The target is a SnoaL-like protein from Sphingobacterium, possibly a single domain of it, and the binder is a nanobody of 122 residues. The site is made largely of strands and loops, where aromatic side chains lie among polar and charged ones. Every structure and outcome here is a prediction, and none rests on a binding measurement.

Target sequence: MKKIIAILLFCGLTTFVQAQSDLTKQDKQTIQAFVSVLKSWDVDKIANLISYDFNNIEAGGKKLKIKDKEAFKKNADKILTKKRGAAIVNAKLSDWERIGAKGFSLQTDQVTIWSDEDGKKIVSIF

Starting nanobody: DVQLVESGGGSVQAGGSLRLSCAASGRTSDIALVAWFRQAPGKEREFVVAIILETGRTSYADSVKGRFTISVDNAKDTVYLQMNSLKPEDTAVYYCAAQEYDGKKGSFSPYWGLGTQVTVSS

Predicted structure:
């Protein structure tokens, strides 16, 4: 009896895996915008890239309740310290990666960033 | 929920080694990242190392590179921190942290252990 797994990924196209192939166009747009507004320290625009529906934002090892844009702006210097900001801005695009359907991530020695599933907003700063 | 329990802390002389363990229980299959942090007396909690479990990507603080190594035992749901060539400056409470992916929310939830003391004497 012969079994053929001919259908595994006949379904139109397989997803590439490359060093940066996992980042979508939307992911790259969000990353570039986030890095840009961090470079200029435009706290209002930084806050526009944060998700307030669901987030995990931590500073100094403590979770902060960041329910809206005003709460983020009040705490921006605690959340995105000079060291954390530098780590994000100095990261190469290749240091960012998409983790399957979970979103994109940046992992540094100062901070870890996660996006939402669509790569449109930042949902975690850890 | 995820619970994290650290162990393996203790006292050693400078140049010695210790191996810390972070045992995870609960919904461990959705843990996306595990990290170690430390806090020395009078200082802010600082990052030591992290690993993204799905990819194996690691990031180390400059102060520990080459001396500390993170590893994972998936069969035991345990993450290890091997600490070699210890220095008095490594004295701190070491905390395990994890981020759990919540597919219903499309977001992440943090978990922290209670910490384990590491003391390095000269």
């Amino acid at each position: 009896m012969k079994k053929i797994i001919a259908i595994l990924l006949f379904c139109g196209l397989t997803t590439f895996v490359q060093a940066q192939s996992d980042l979508t166009k939307q992911d790259k747009q969000t990353i570039q915008a986030f890095v840009s507004v961090l470079k200029s320290w435009d706290v209002d625009k930084i806050a526009n890239l944060i998700s307030y529906d669901f987030n995990n934002i931590e500073a100094g090892g403590k979770k902060l309740k960041i329910k809206d844009k005003e709460a983020f702006k009040k705490n921006a210097d605690k959340i995105l310290t000079k060291k954390r900001g530098a780590a994000i801005v100095n990261a190469k695009l290749s240091d960012w990666e998409r983790i399957g359907a979970k979103g994109f991530s940046l992992q540094t020695d100062q901070v870890t960033i996660w996006s939402d599933e669509d790569g449109k907003k930042i949902v975690s700063i850890f | 929920d995820v619970q994290l329990v650290e162990s393996g802390g203790g006292s050693v002389q400078a140049g010695g080694s210790l191996r810390l363990s972070c045992a995870a229980s609960g919904r461990t299959s959705d843990i996306a990242l595990v990290a170690w942090f430390r806090q020395a007396p009078g200082k802010e909690r600082e990052f030591v190392v992290a690993i993204i479990l799905e990819t194996g990507r690691t990031s180390y603080a400059d102060s520990v590179k080459g001396r500390f190594t993170i590893s994972v035992d998936n069969a035991k749901d345990t993450v290890y921190l091997q600490m070699n060539s210890l220095k008095p400056e490594d004295t701190a409470v070491y905390y395990c942290a994890a981020q759990e992916y919540d597919g219903k929310k499309g977001s992440f939830s943090p978990y922290w252990g209670l910490g384990t003391q590491v003391t390095v004497s000269s």

Numbering is sequential along each chain, with no antibody scheme. All mutations are in the binder, and each trial is compared with the baseline, the best design up to that point.

Q: What does F108→I do in CDR3?

A: The modelled interface improves. Phenylalanine rests against target W114 and V123. In a shifted pose, isoleucine keeps W114, reaches target F126 and forms backbone hydrogen bonds with target N56 and S124. The smaller, branched side chain probably lets the loop settle closer while still covering the aromatic surface. This design becomes the baseline.

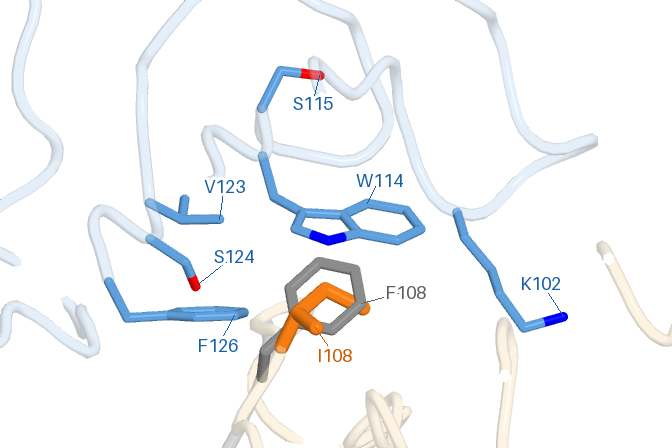
F108→I near target W114, V123, S124 and F126, with the old side chain gray, the new one orange and target residues blue. The close-ups each come from a single predicted structure, whose polar contacts are dashed; only those that persist from model to model count as bonds in the text.

Q: How does the neighboring mutation S107→A fare?

A: The modelled interface deteriorates, so serine stays. Serine only grazes target F54, V123 and S124, and alanine just brushes target N56. The pose moves, and binder I108 loses its backbone hydrogen bond to target S124, which may matter more than the faint contacts of the mutated residue.

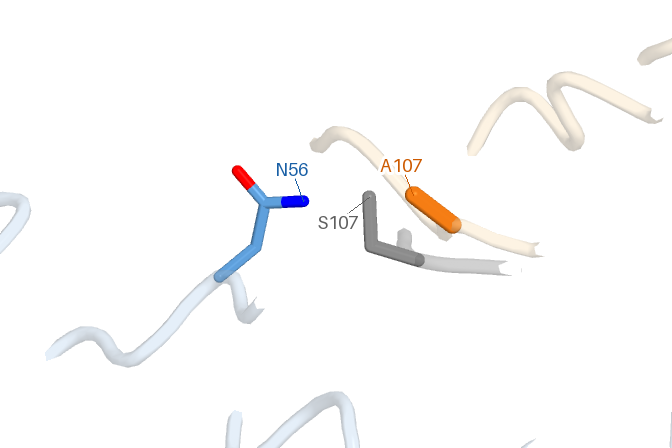
S107→A beside target N56, with the old binder superimposed on the new pose.

Q: What follows from R57→K in CDR2?

A: The modelled interface deteriorates sharply, and the mutation is dropped. Arginine lies against target E97 and forms a salt bridge with it, whereas the lysine variant cannot be placed with confidence. Since the charge is preserved, arginine's reach and broad hydrogen-bonding tip are probably what count.

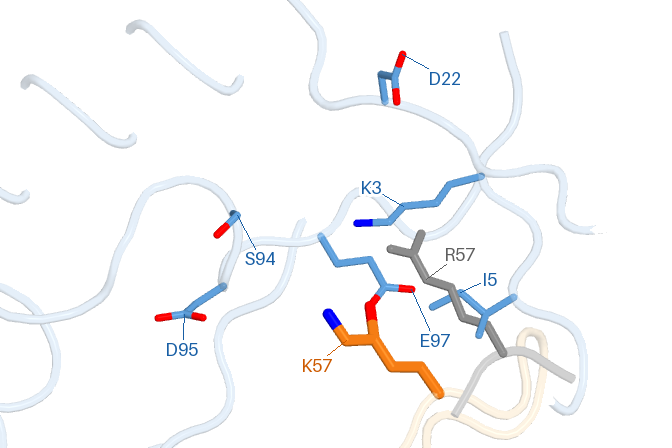
R57→K near target S94, D95 and E97.

Q: What is the effect of I108→A in CDR3?

A: There is a large deterioration in the modelled interface. Isoleucine covers target W114 and F126 and hydrogen-bonds through its backbone, but alanine yields no reliable pose. A methyl group is presumably too little to fill this hydrophobic spot. The baseline keeps I108.

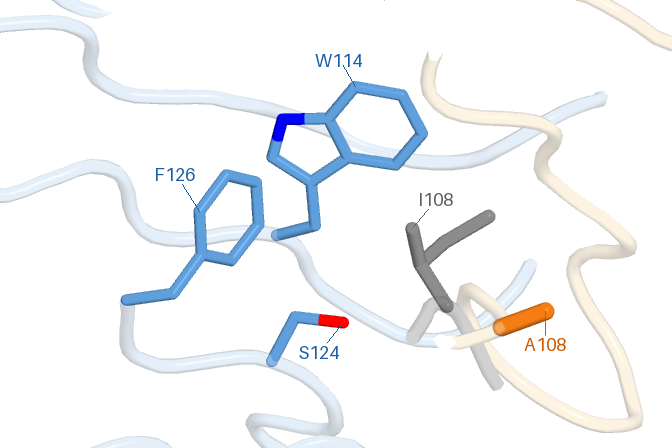
I108→A near target W114, S124 and F126.

Q: In CDR1, what comes of A32→Y?

A: The modelled interface deteriorates severely, and alanine is retained. It sits against target K102 and W114, and with tyrosine the binder has no dependable placement. The likely reason is that a space suited to a methyl group cannot hold a ring.

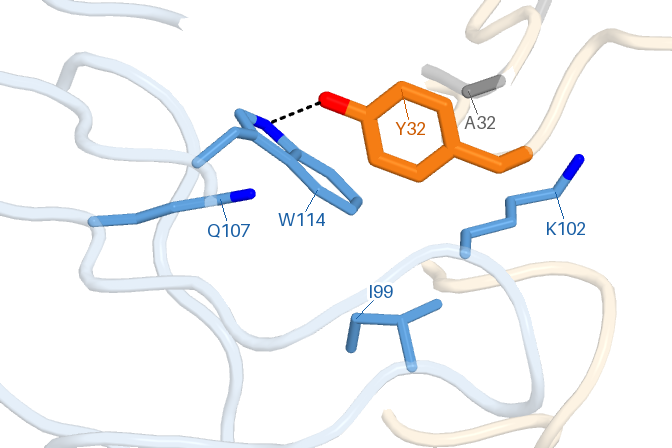
A32→Y among target I99, K102, Q107 and W114.

Q: What happens with A50→H/S107→I/P110→V, spanning CDR2 and CDR3?

A: Together they make the modelled interface deteriorate, and the set is discarded. Histidine contacts and hydrogen-bonds to target Q107 and T112, where alanine had no steady partner. However, isoleucine finds no lasting contact in the shifted pose, and valine meets target N56 and E58 instead of the F126 that proline touched. No single mutation can be blamed.

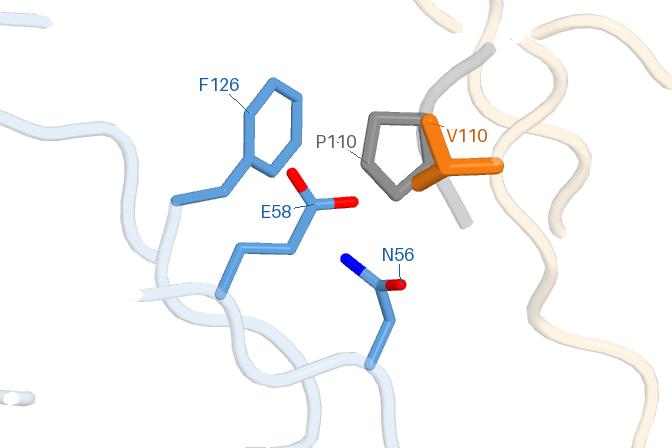
P110→V near target N56, E58 and F126.

Q: How does the design respond to E54→H in CDR2?

A: Its modelled interface deteriorates greatly, so the baseline stands. Glutamate forms a salt bridge with target K102, while the histidine variant has no trustworthy pose. A mostly neutral ring cannot offer that charge pairing, which plausibly helps hold CDR2 in place.

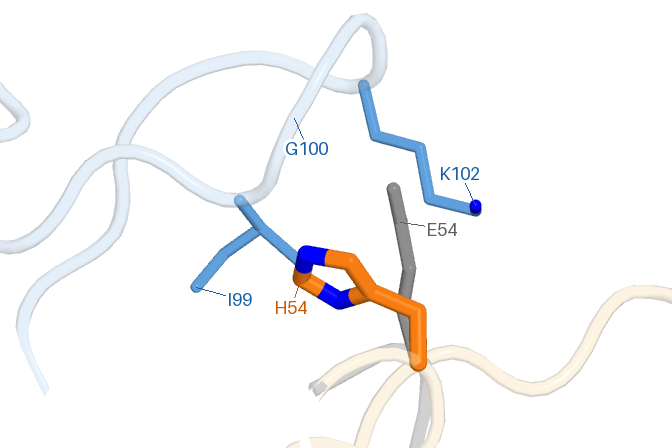
E54→H near target I99, G100 and K102, with the variant superimposed on the earlier design's pose.

Q: What does A50→H/I52→M/S107→I produce across CDR2 and CDR3?

A: The modelled interface improves greatly, giving a new baseline. As the pose shifts, histidine gains contact with target Q107, and methionine keeps isoleucine's contact with target I99 while leaving E97. Binder I107 nestles against target F54, N55 and V123, where serine made only glancing contact. Filling this partly hydrophobic patch probably helps, though the credit belongs to the set. A50→H/S107→I also appeared alongside P110→V, so their effect seems to depend on their companions.

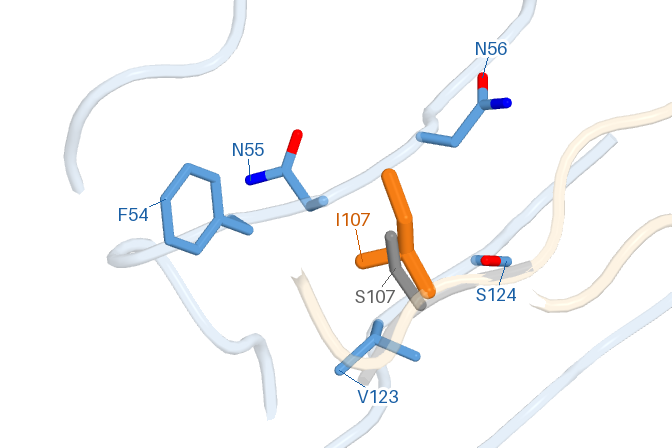
S107→I near target F54, N55, N56, V123 and S124.

Q: What results from L33→G in CDR1?

A: The modelled interface improves, and glycine is carried forward. Leucine touches target Q107, while glycine has no steady contact. Elsewhere, binder M52 reaches target W114 and binder R57 hydrogen-bonds to the backbone of target S94, though other polar contacts disappear. Removing bulk may give neighbors room, but the contacts do not fully explain the gain.

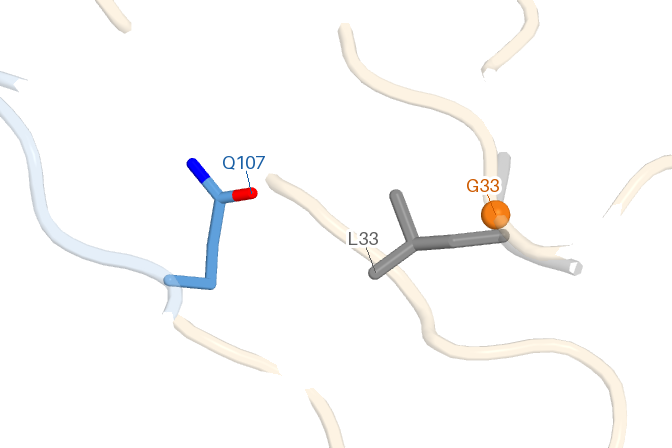
L33→G beside target Q107.

Q: And Q99→G in CDR3?

A: A steep deterioration of the modelled interface rules it out. Glutamine hydrogen-bonds to target Q107 and leans on target F126, and glycine does neither. The pose shifts, and CDR2 gives up contacts with target S94, E97 and I99. The glutamine therefore seems to help position the binder as a whole.

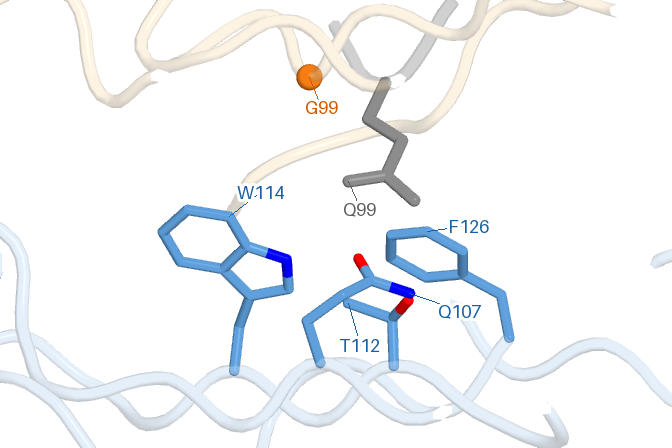
Q99→G near target Q107, T112, W114 and F126.

Q: What does P110→R do on its own in CDR3?

A: The modelled interface is essentially unchanged, and proline stays. Proline touches target E58 and F126. Arginine keeps F126 and forms a salt bridge with E58, but also comes close to the positive target R84. Attraction and repulsion may cancel.

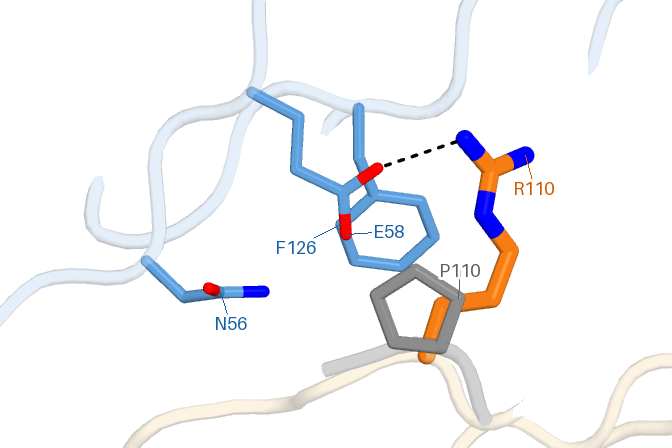
P110→R near target N56, E58 and F126.

Q: How does I107→Y turn out in CDR3?

A: The modelled interface holds steady, and the baseline keeps isoleucine. Tyrosine preserves the contacts with target F54, N55 and V123, adds target N56 and hydrogen-bonds to target K63. The patch apparently accepts either large hydrophobic side chain, and the extra contacts bring no clear benefit.

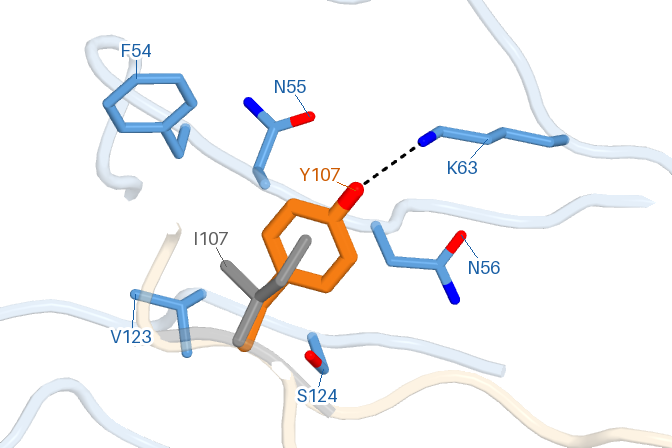
I107→Y among target F54, N55, N56, K63 and V123.

Q: Further along CDR3, what about S109→A?

A: It leaves the modelled interface much as it was and is not adopted. Serine skims target N56 and F126, while alanine settles against N56. The serine hydroxyl seems to contribute little here.

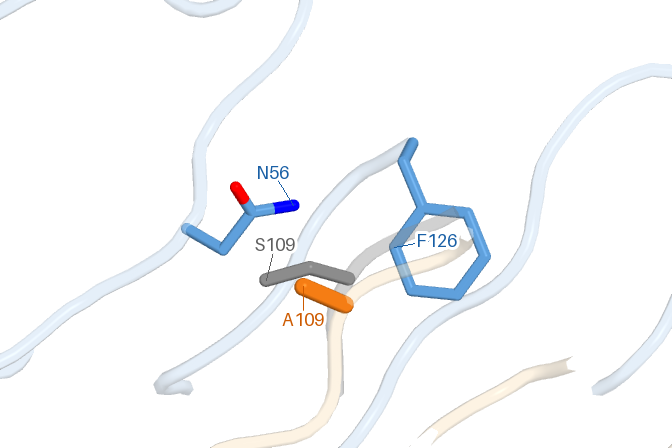
S109→A near target N56 and F126.

Q: What happens when I107→S restores the starting residue?

A: The modelled interface deteriorates. Serine exchanges the packing against target F54, N55 and V123 for a hydrogen bond to target N56. Although binder I108 and S109 also gain hydrogen bonds to N56, these apparently cannot replace the hydrophobic cover. This trial isolates a contribution from I107, which is kept.

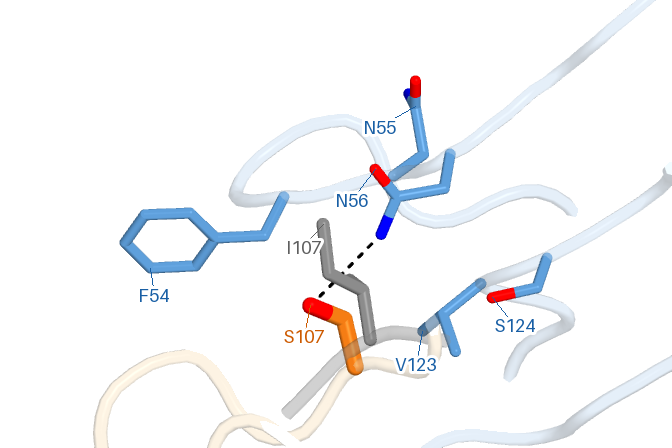
I107→S near target F54, N55, N56 and V123.

Q: What is the outcome of T55→N/I107→S/P110→L in CDR2 and CDR3?

A: The modelled interface deteriorates, and none of them is kept. Asparagine preserves threonine's hydrogen bond to target E97 but loses target Q20. Leucine retains proline's partners and adds a backbone hydrogen bond to target K63. Serine bonds to target N56 and touches V123, but leaves F54 and N55. Since I107→S is harmful alone, it could account for the result.

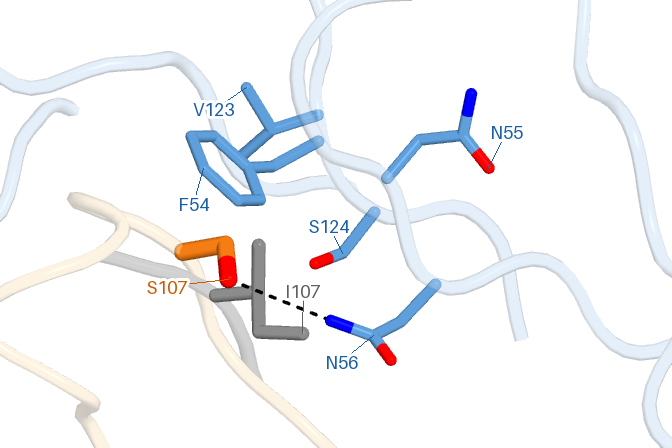
I107→S, as part of the combined mutation, near target F54, N55, N56 and V123.

Q: How does A32→I/Y101→L/I108→H fare in CDR1 and CDR3?

A: The modelled interface deteriorates drastically, and the baseline is unaltered. No credible pose emerges. The mutations add bulk where alanine meets target K102 and W114, remove the tyrosine that touches K102 and hydrogen-bonds to target E117, and replace the isoleucine on target W114 and F126 with a polar ring. Any of these could be responsible.

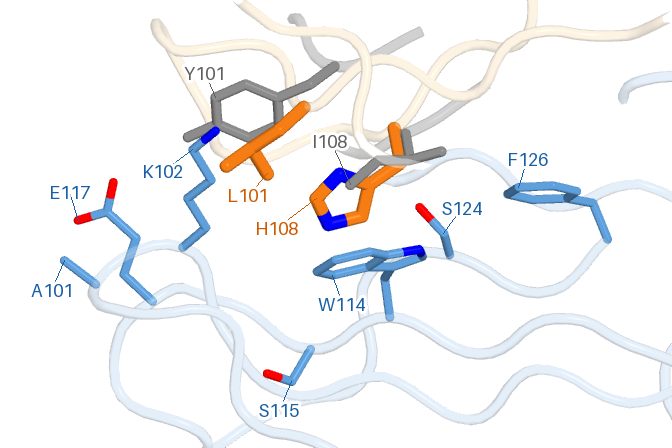
I108→H and Y101→L near target K102, W114, E117, S124 and F126.

Q: What does I107→Q do in CDR3?

A: It makes the modelled interface deteriorate markedly, so isoleucine remains. Glutamine keeps target F54 but loses N55 and V123. The pose shifts, and binder R57 stops packing against target E97 and pairs with target D95. A polar amide probably suits the patch poorly, though the contacts leave unclear why it costs more than serine.

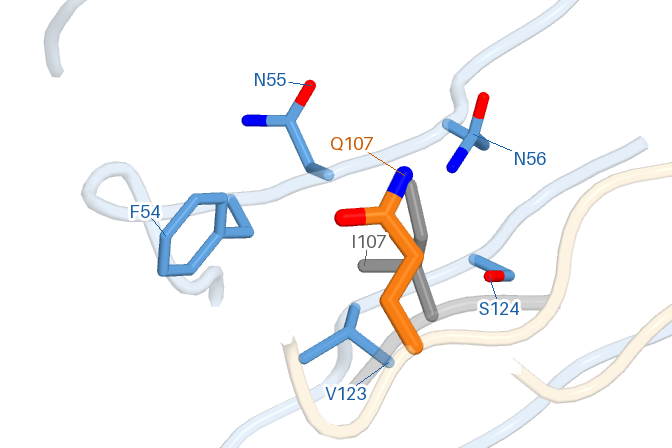
I107→Q near target F54, N55, N56 and V123.

Q: In CDR2, what follows from T55→H?

A: The modelled interface deteriorates, and threonine is retained. Histidine still hydrogen-bonds to target E97 and now lies against it, but loses target Q20. In the altered pose, binder R57 loses its packing on E97 and its hydrogen bond to the backbone of target S94. The larger ring may be crowding the arginine.

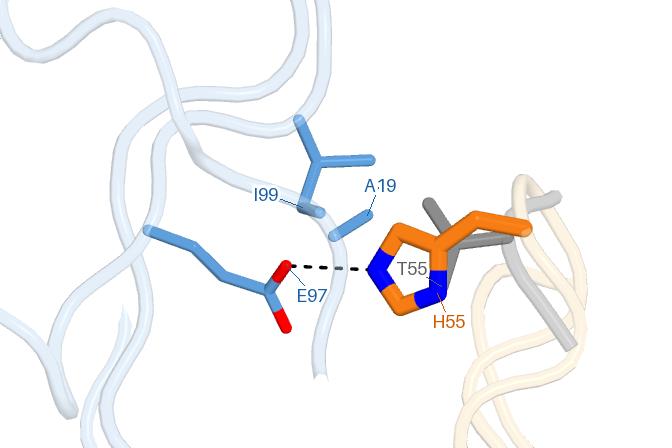
T55→H near target A19, E97 and I99, with the old binder superimposed on the new pose.

The best design overall carries L33→G/A50→H/I52→M/S107→I/F108→I. Its modelled interface is greatly improved over the start and is predicted with confidence.

Final nanobody: DVQLVESGGGSVQAGGSLRLSCAASGRTSDIAGVAWFRQAPGKEREFVVHIMLETGRTSYADSVKGRFTISVDNAKDTVYLQMNSLKPEDTAVYYCAAQEYDGKKGIISPYWGLGTQVTVSS

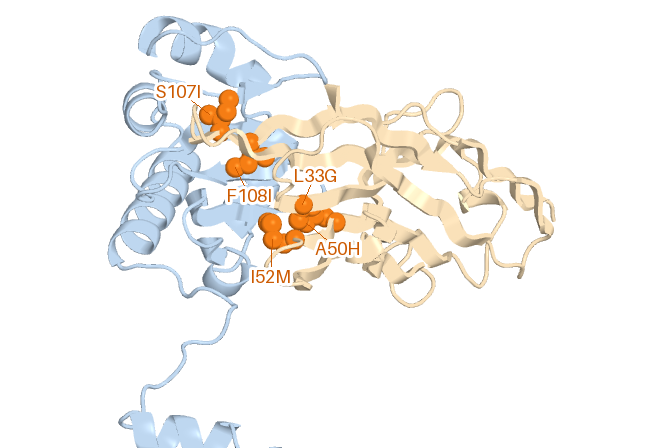
The final complex, with the target pale blue, the binder pale orange and side chains that differ from the start as orange spheres.

Against this target, the predictions favor hydrophobic cover from CDR3 and matched charges from CDR2. Binder position 108 does best with isoleucine on target W114 and F126, and position 107 with isoleucine or tyrosine on target F54, N55 and V123. Binder Q99 bridges target Q107 and F126. In CDR2, the favored pairings are binder R57 and the compact T55 with target E97, and binder E54 with target K102. Binder H50 and M52, facing target Q107, I99 and W114, are supported only as part of a set. Small residues suit binder positions 32 and 33, while 109 tolerates alanine and 110 arginine without gain.

The predictions argue against bulk at binder positions 32 and 55, serine or glutamine at 107, stripping the side chain from 99 or 108, and disturbing the CDR2 salt bridges, even by swapping arginine for lysine.